User: The target is a MoaD/ThiS family protein from Acidobacteriota.

Target sequence: MKIFIPTPLRVYADKQDAVQVDAQTVGEALSALTSQHPDLRKHLYSDEGKLRAFVNVYLNDEDVRYLPEKEGTTVSEADSLSIIPSIAGGR

Starting minibinder: SMNFWEELFYIFVGAGEALDEADKVLEKIQAEKSKGGNYKAAYDALLEDYEKVKKKVEEDPSEENKAALEMYEKVLELLKKYIKAEQ

Computed backbone of the complex, before any changes:
């Protein structure tokens, strides 16, 4: 599956706009990403292992935090993740 | 072209040892905006935190405290830019 990297983080992912990983869940996909690109880990996660407040992860078009299984959500090859800056919605 | 939130994200990604403090700064800016505040309100809300970090660096010039000070300086400068653009 593909993980889309926002522009400011691409420097930590060999300047790629997307990283290909093999995973069965959202959590496994993010773990594979940070294993391939260790410099991303601290920018995505706090020391306690929580996603940073300024980082959101979407599975396709849905924010993973609002999915019933969150990072445990099953994924397929047709799915993609997007790492999106936490931008104020609502205008 | 980048908007305020994209520029803010660039600052936070570059915060180094201050990434935990960046989380707190975001929450404070979002809180001001959610209650109808403008960029000036967000700037004023962060001044006290900035002054505390500035004093902390004088007492303890650790890499974490210096990174936090630098991050606050960049955020305040960004807010000034957007305050000016509203006029």
């Amino acid at each position: 599956m593909k993980i889309f990297i926002p522009t400011p983080l691409r420097v930590y992912a060999d300047k790629q706009d997307a990283v290909q990983v093999d995973a069965q869940t959202v959590g496994e996909a993010l773990s594979a990403l940070t294993s391939q690109h260790p410099d991303l880990r601290k920018h995505l996660y706090s020391d306690e292992g929580k996603l940073r407040a300024f980082v959101n992860v979407y599975l396709n078009d849905e924010d993973v935090r609002y999915l019933p299984e969150k990072e445990g959500t099953t994924v397929s090859e047709a799915d993609s993740l997007s790492i999106i800056p936490s931008i104020a919605g609502g205008r | 072209s980048m908007n305020f939130w994209e520029e803010l994200f660039y600052i936070f990604v570059g915060a180094g040892e201050a990434l935990d403090e960046a989380d707190k700064v975001l929450e404070k800016i979002q809180a001001e905006k959610s209650k109808g505040g403008n960029y000036k309100a967000a700037y004023d809300a962060l001044l006290e935190d900035y002054e505390k970090v500035k004093k902390k660096v004088e007492e303890d010039p650790s890499e974490e405290n210096k990174a936090a000070l630098e991050m606050y300086e960049k955020v305040l400068e960004l807010l000034k830019k957007y305050i000016k653009a509203e006029q």

Reply: All structures and binding outcomes here are computer predictions, not measurements.

User: The first trial is L19I. Binder Leu19, in helix 2, rests against target Lys42, His43 and Arg52. What is your verdict on binding?

Reply: Favourable; predicted binding goes up, making this the incumbent. Ile19 trades target Lys42 for Phe54, which binder Val13 also reaches. Better nonpolar cover of that ring may outweigh the contacts binder Asp23 loses.

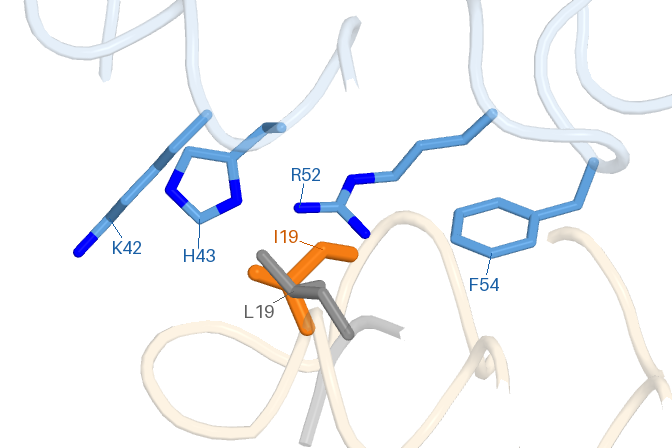
L19I beside target Lys42, His43, Arg52 and Phe54, with the old side chain gray, the new orange and the target's residues blue. Each close-up shows one of several predicted models, with close polar atoms joined by dashes; only those that persist from model to model count as bonds in the text.

User: Binder Tyr10 touches target Pro8 and Pro85, while Phe12 and Ile19 share target Phe54. Does Y10V+F12L+I19H bind less well than the incumbent?

Reply: Yes, far less well in the prediction. No reliable pose emerges. Shrinking two aromatics and adding polarity may erode the hydrophobic face.

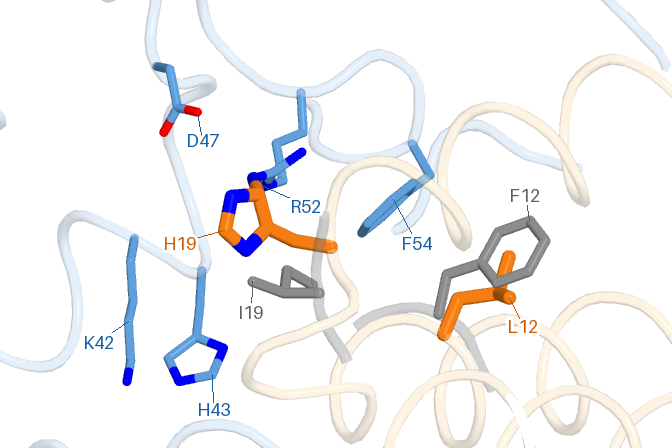
I19H and F12L near target Lys42, His43, Asp47, Arg52 and Phe54.

User: A18V changes a binder loop residue with no consistent target contact. Which binds more tightly, variant or incumbent?

Reply: The incumbent, by a wide predicted margin. The variant's placement is uncertain, and contacts don't explain the loss. Perhaps branched valine strains the turn between helices.

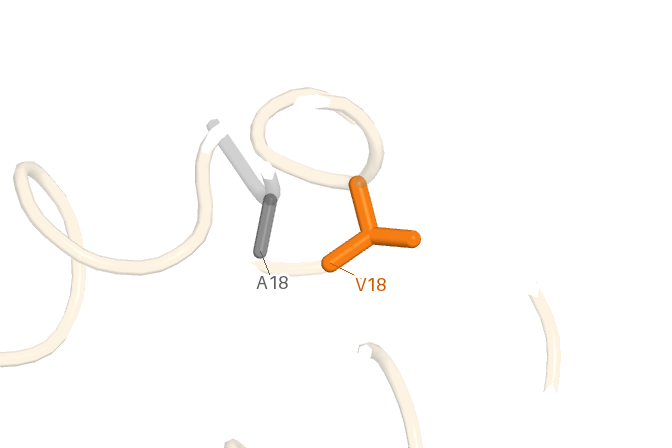
A18V, with no target residue near enough to draw.

User: Binder Asp20 forms a salt bridge with target Arg52 but lies near the like-charged target Asp47. How do you rate D20S?

Reply: Unfavourable; predicted binding goes down. There is no dependable pose, but the bridge probably matters more than relief from repulsion.

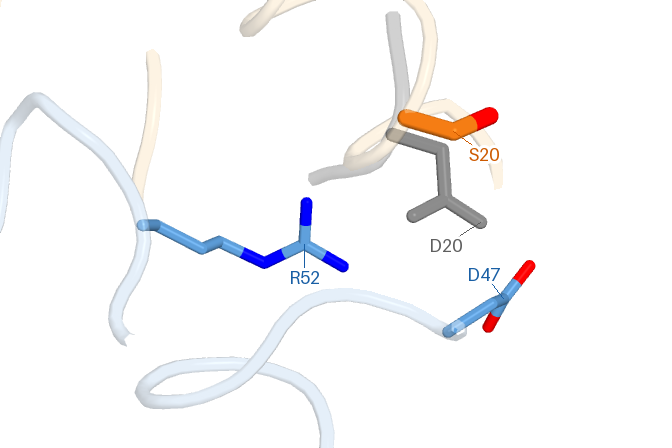
D20S with target Asp47 and Arg52.

User: In the binder's loop, Gly16 grazes target Tyr12 and His43, while Ala18 has no lasting partner. Does G16S+A18V weaken binding?

Reply: Yes, predicted binding falls sharply, with no clear pose. A18V already does that alone, so serine's effect is unknown.

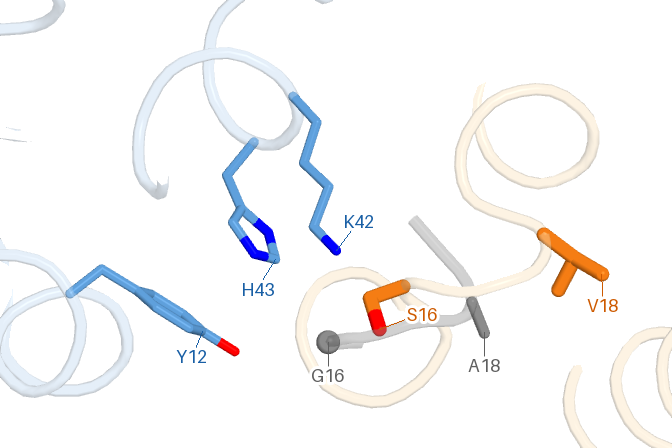
G16S and A18V with target Tyr12, Lys42 and His43.

User: Binder Asn3 lacks a steady contact, Glu6 brushes target Ser86 and Ile87, and Gly16 skims target Tyr12 and His43. Which binds more tightly, N3H+E6R+G16E or the incumbent?

Reply: The incumbent is predicted to, by far. The variant cannot be placed reliably. The loop may need glycine's flexibility, though the charge changes could matter too.

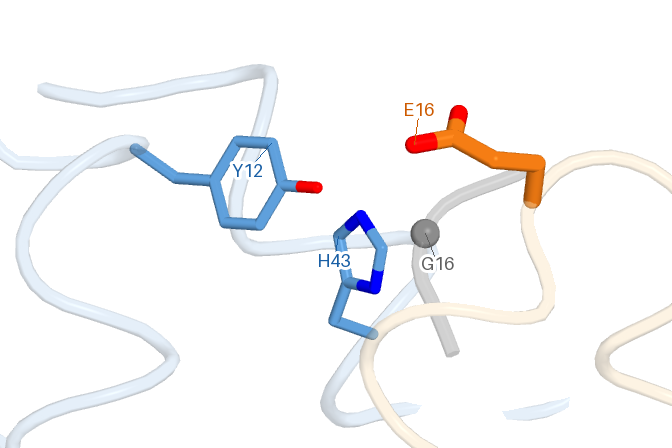
G16E near target Tyr12 and His43.

User: What is your verdict on E6T+Y10R+E17Y? Binder Glu6 brushes target Ser86 and Ile87, Tyr10 meets target Pro8 and Pro85, and Glu17 pairs with target Lys42.

Reply: Strongly unfavourable; computed binding drops steeply. No trustworthy pose results. Arginine may suit the prolines less well than an aromatic ring, but no mutation is isolated.

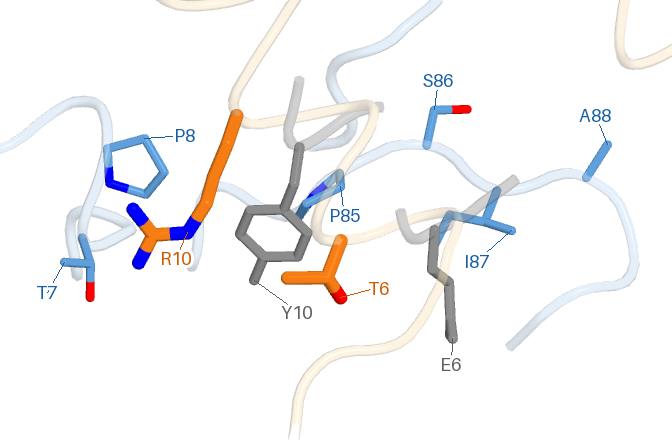
Y10R and E6T with target Thr7, Pro8 and Pro85 through Ala88.

User: E6D+E17A+L26F shortens the lightly touching Glu6, removes Glu17's salt bridge and enlarges binder Leu26, which lies against target Ala53 and Phe54. Does it bind less well?

Reply: No, it is predicted to bind far better and becomes the incumbent, retaining Ile19. Phe26 adds target Ser86, Asp6 grazes target Pro85, and Ala17 has no steady partner. The binder shifts, bringing Trp5 onto target Ala88 and Phe9 onto target Pro6 and Pro8, while Val13 leaves target Phe54. Better nonpolar seating may explain the gain, which belongs to the mutations jointly.

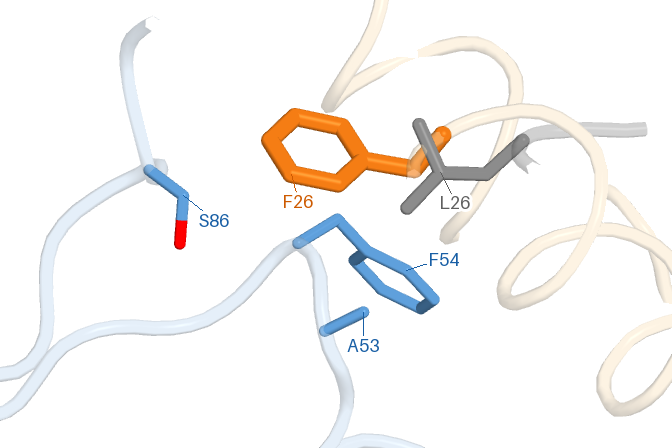
L26F against target Ala53, Phe54 and Ser86.

User: Binder Phe26 now covers target Ala53, Phe54 and Ser86, and Lys33 just reaches target Ala88. Which holds more tightly, F26I+K33E or the incumbent?

Reply: The incumbent, with a large computed lead. The variant has no convincing pose. Isoleucine may fit the ring's space poorly, and the charge reversal may contribute.

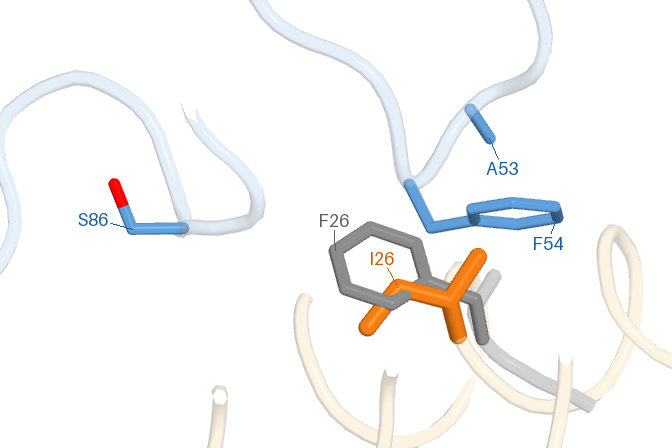
F26I beside target Ala53, Phe54 and Ser86.

User: Binder Phe12 and Phe26 both touch target Phe54. How do you judge F12L+F26M?

Reply: Very unfavourable; modelled binding falls a long way. Both replacements still reach Phe54, but the binder moves, taking Trp5 off target Ile87 and Ala88 and Phe9 off target Pro8. Altered packing around Phe54 may unseat helix 1.

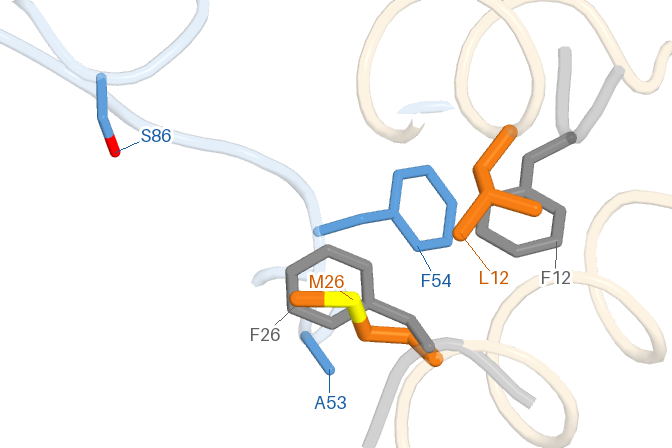
F26M and F12L with target Ala53, Phe54 and Ser86.

User: I19D+F26V+K33L replaces binder Ile19, on target Arg52 and Phe54, along with the Phe26 ring and the lightly touching Lys33. Is binding weaker?

Reply: Yes, much weaker, as modelled. Asp19 gains a salt bridge to target Arg52 and a hydrogen bond to target Ala53's backbone. However, the pose shifts, Val26 and Leu33 make no steady contact, and Trp5 loses its partners. The polar gains apparently cannot repay the lost packing.

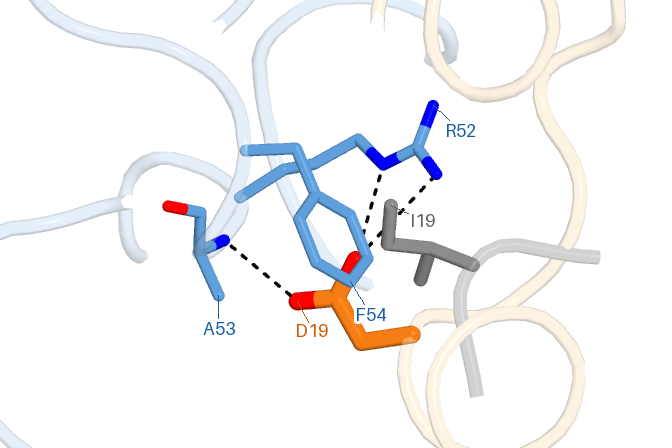
I19D near target Arg52, Ala53 and Phe54, with the old binder overlaid on the new pose.

User: Binder Phe9 nestles among target Pro6, Pro8, Leu9, Phe54 and Pro85. Val13 shares Pro8 and Leu9, and Phe26 shares Phe54. Which binds more tightly, F9K+V13F+F26W or the incumbent?

Reply: Predictions strongly favour the incumbent. In a shifted pose, Phe13 covers much of Phe9's former patch and Lys9 hydrogen-bonds to target Asn56. Trp26 misses target Ser86, and binder Trp5 loses its hold. Added charge and bulk plausibly spoil the fit.

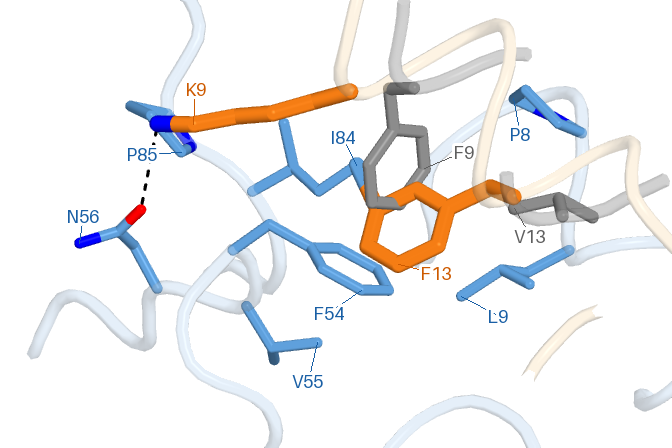
V13F and F9K among target residues including Pro8, Leu9, Phe54 and Asn56.

User: What is your verdict on F26M alone, replacing the ring on target Ala53, Phe54 and Ser86?

Reply: Neutral; predicted binding is about flat, and the incumbent stays. Met26 keeps those partners, probably because its long, flexible side chain fills similar space. This implicates F12L in the F12L+F26M loss, at least alongside methionine.

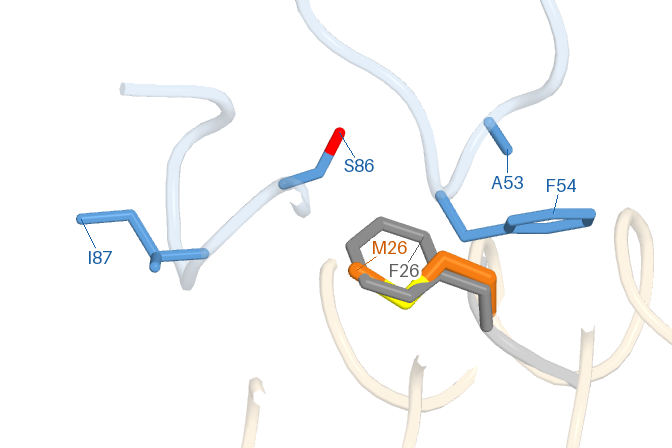
F26M with target Ala53, Phe54, Ser86 and Ile87.

User: Binder Phe9 occupies the target's proline-lined patch, and Tyr10 touches target Pro8. Does F9M+Y10F bind less well?

Reply: Yes, it is expected to bind less well. Met9 gains target Ile84 but loses Phe54, while Phe10 adds target Thr7. The lost aromatic contact may be responsible, though tyrosine's hydroxyl disappears too.

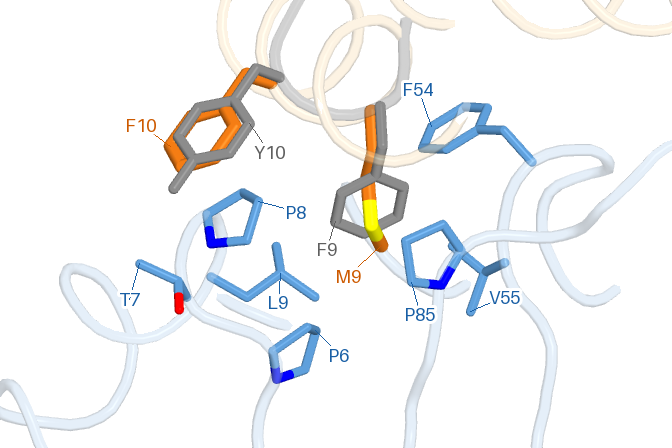
F9M and Y10F among target residues including Thr7, Pro8, Phe54 and Pro85.

User: F26V shrinks the binder side chain on target Ala53, Phe54 and Ser86. Which is tighter, variant or incumbent?

Reply: The incumbent, by a large predicted gap. Val26 trades target Ser86 for Ile87, which binder Gln30 also meets, but Trp5 leaves target Ala88 and Glu27 leaves target Ala53. Valine may be too short and branched for this helical site.

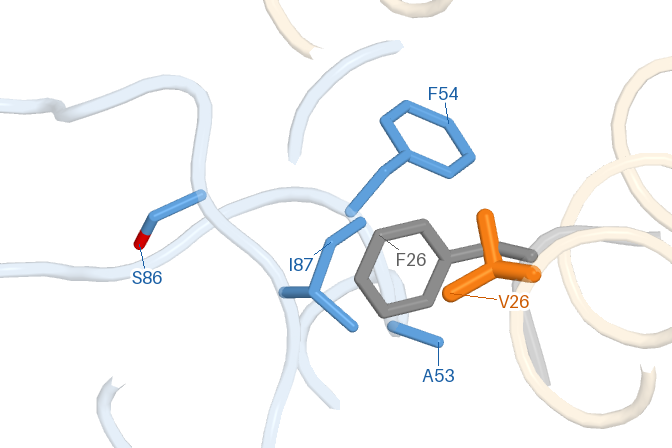
F26V near target Ala53, Phe54, Ser86 and Ile87.

User: F26Y adds a hydroxyl to that same ring beside target Phe54. Your verdict?

Reply: Highly unfavourable; predicted binding plunges. Tyr26 keeps target Ala53 and Phe54 but misses Ser86, and binder Trp5 loses target Ile87. The site may lack room for a polar tip.

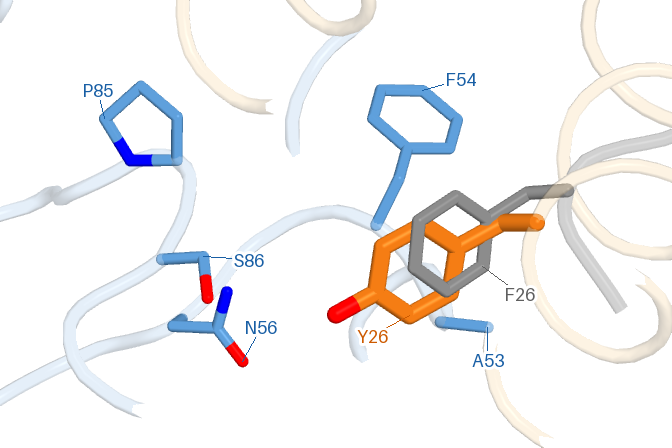
F26Y with target Ala53, Phe54, Asn56, Pro85 and Ser86.

User: Binder Ser34, further along helix 2, has no regular target contact. Does S34K bind less well?

Reply: No, about as well in the prediction, so the incumbent stands. Lys34 reaches target Ala88, a contact perhaps too peripheral to matter.

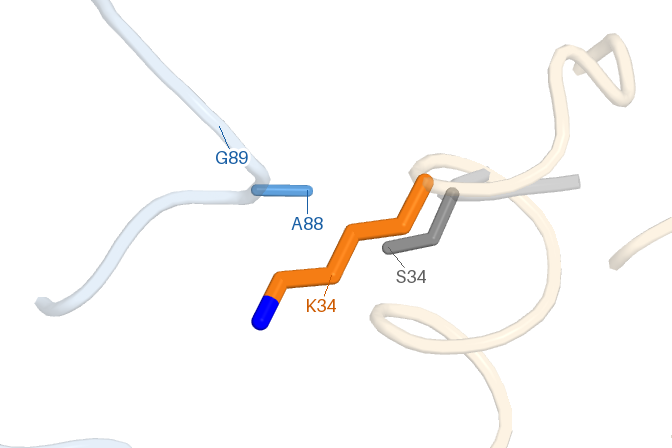
S34K near target Ala88 and Gly89.

User: Binder Ile19 touches target Arg52 and Phe54, and Phe26 touches target Ala53, Phe54 and Ser86. Which binds more tightly, I19L+F26M or the incumbent?

Reply: The variant is predicted to, and it takes over. Leu19 meets target Lys42 and His43, while Met26 preserves the ring's partners. Since F26M alone is neutral, restoring leucine seems to help here. The opposite swap helps the starting design, so the preference probably depends on the surrounding residues and pose.

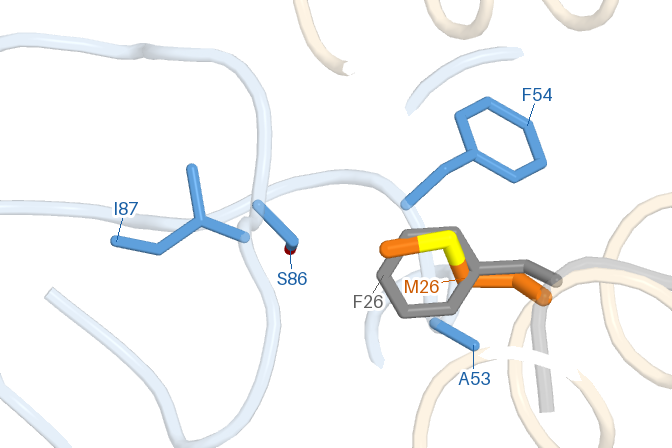
F26M beside target Ala53, Phe54, Ser86 and Ile87.

User: Which design is best overall, and what does this target want?

Reply: The best is the starting design with E6D+E17A+L26M, predicted to bind far better than the original.

Its sequence: SMNFWDELFYIFVGAGAALDEADKVMEKIQAEKSKGGNYKAAYDALLEDYEKVKKKVEEDPSEENKAALEMYEKVLELLKKYIKAEQ

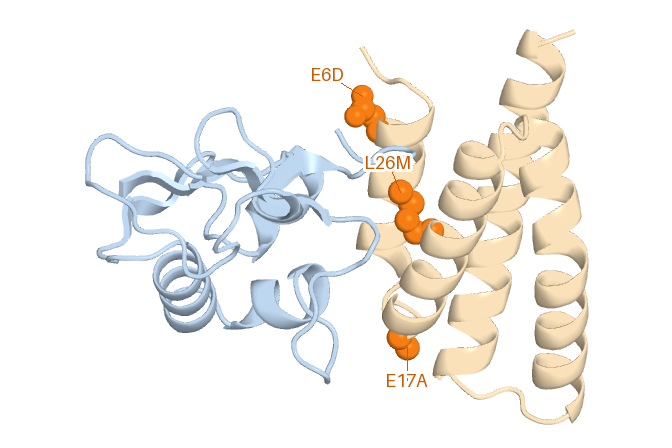
The final complex, with the target pale blue, the binder pale orange and side chains changed from the start as orange spheres.

The predictions favour a hydrophobic face spanning two helices. On helix 1, they favour aromatics: Trp5 on target Ile87 and Ala88, Phe9 in the proline-lined patch, Tyr10 on target Pro8 and Phe12 on target Phe54, with compact Val13 alongside. That evidence comes from contacts and combined mutations.

On helix 2, they favour leucine or isoleucine at 19, depending on context, and methionine or phenylalanine at 26, with Ala22 also meeting target Phe54. The acidic binder residues Asp20 and Asp23 pair with target Arg52.

They disfavour valine at loop position 18, serine at 20, and valine or tyrosine at 26. New local contacts also appear to be a poor trade when Trp5 loses its own.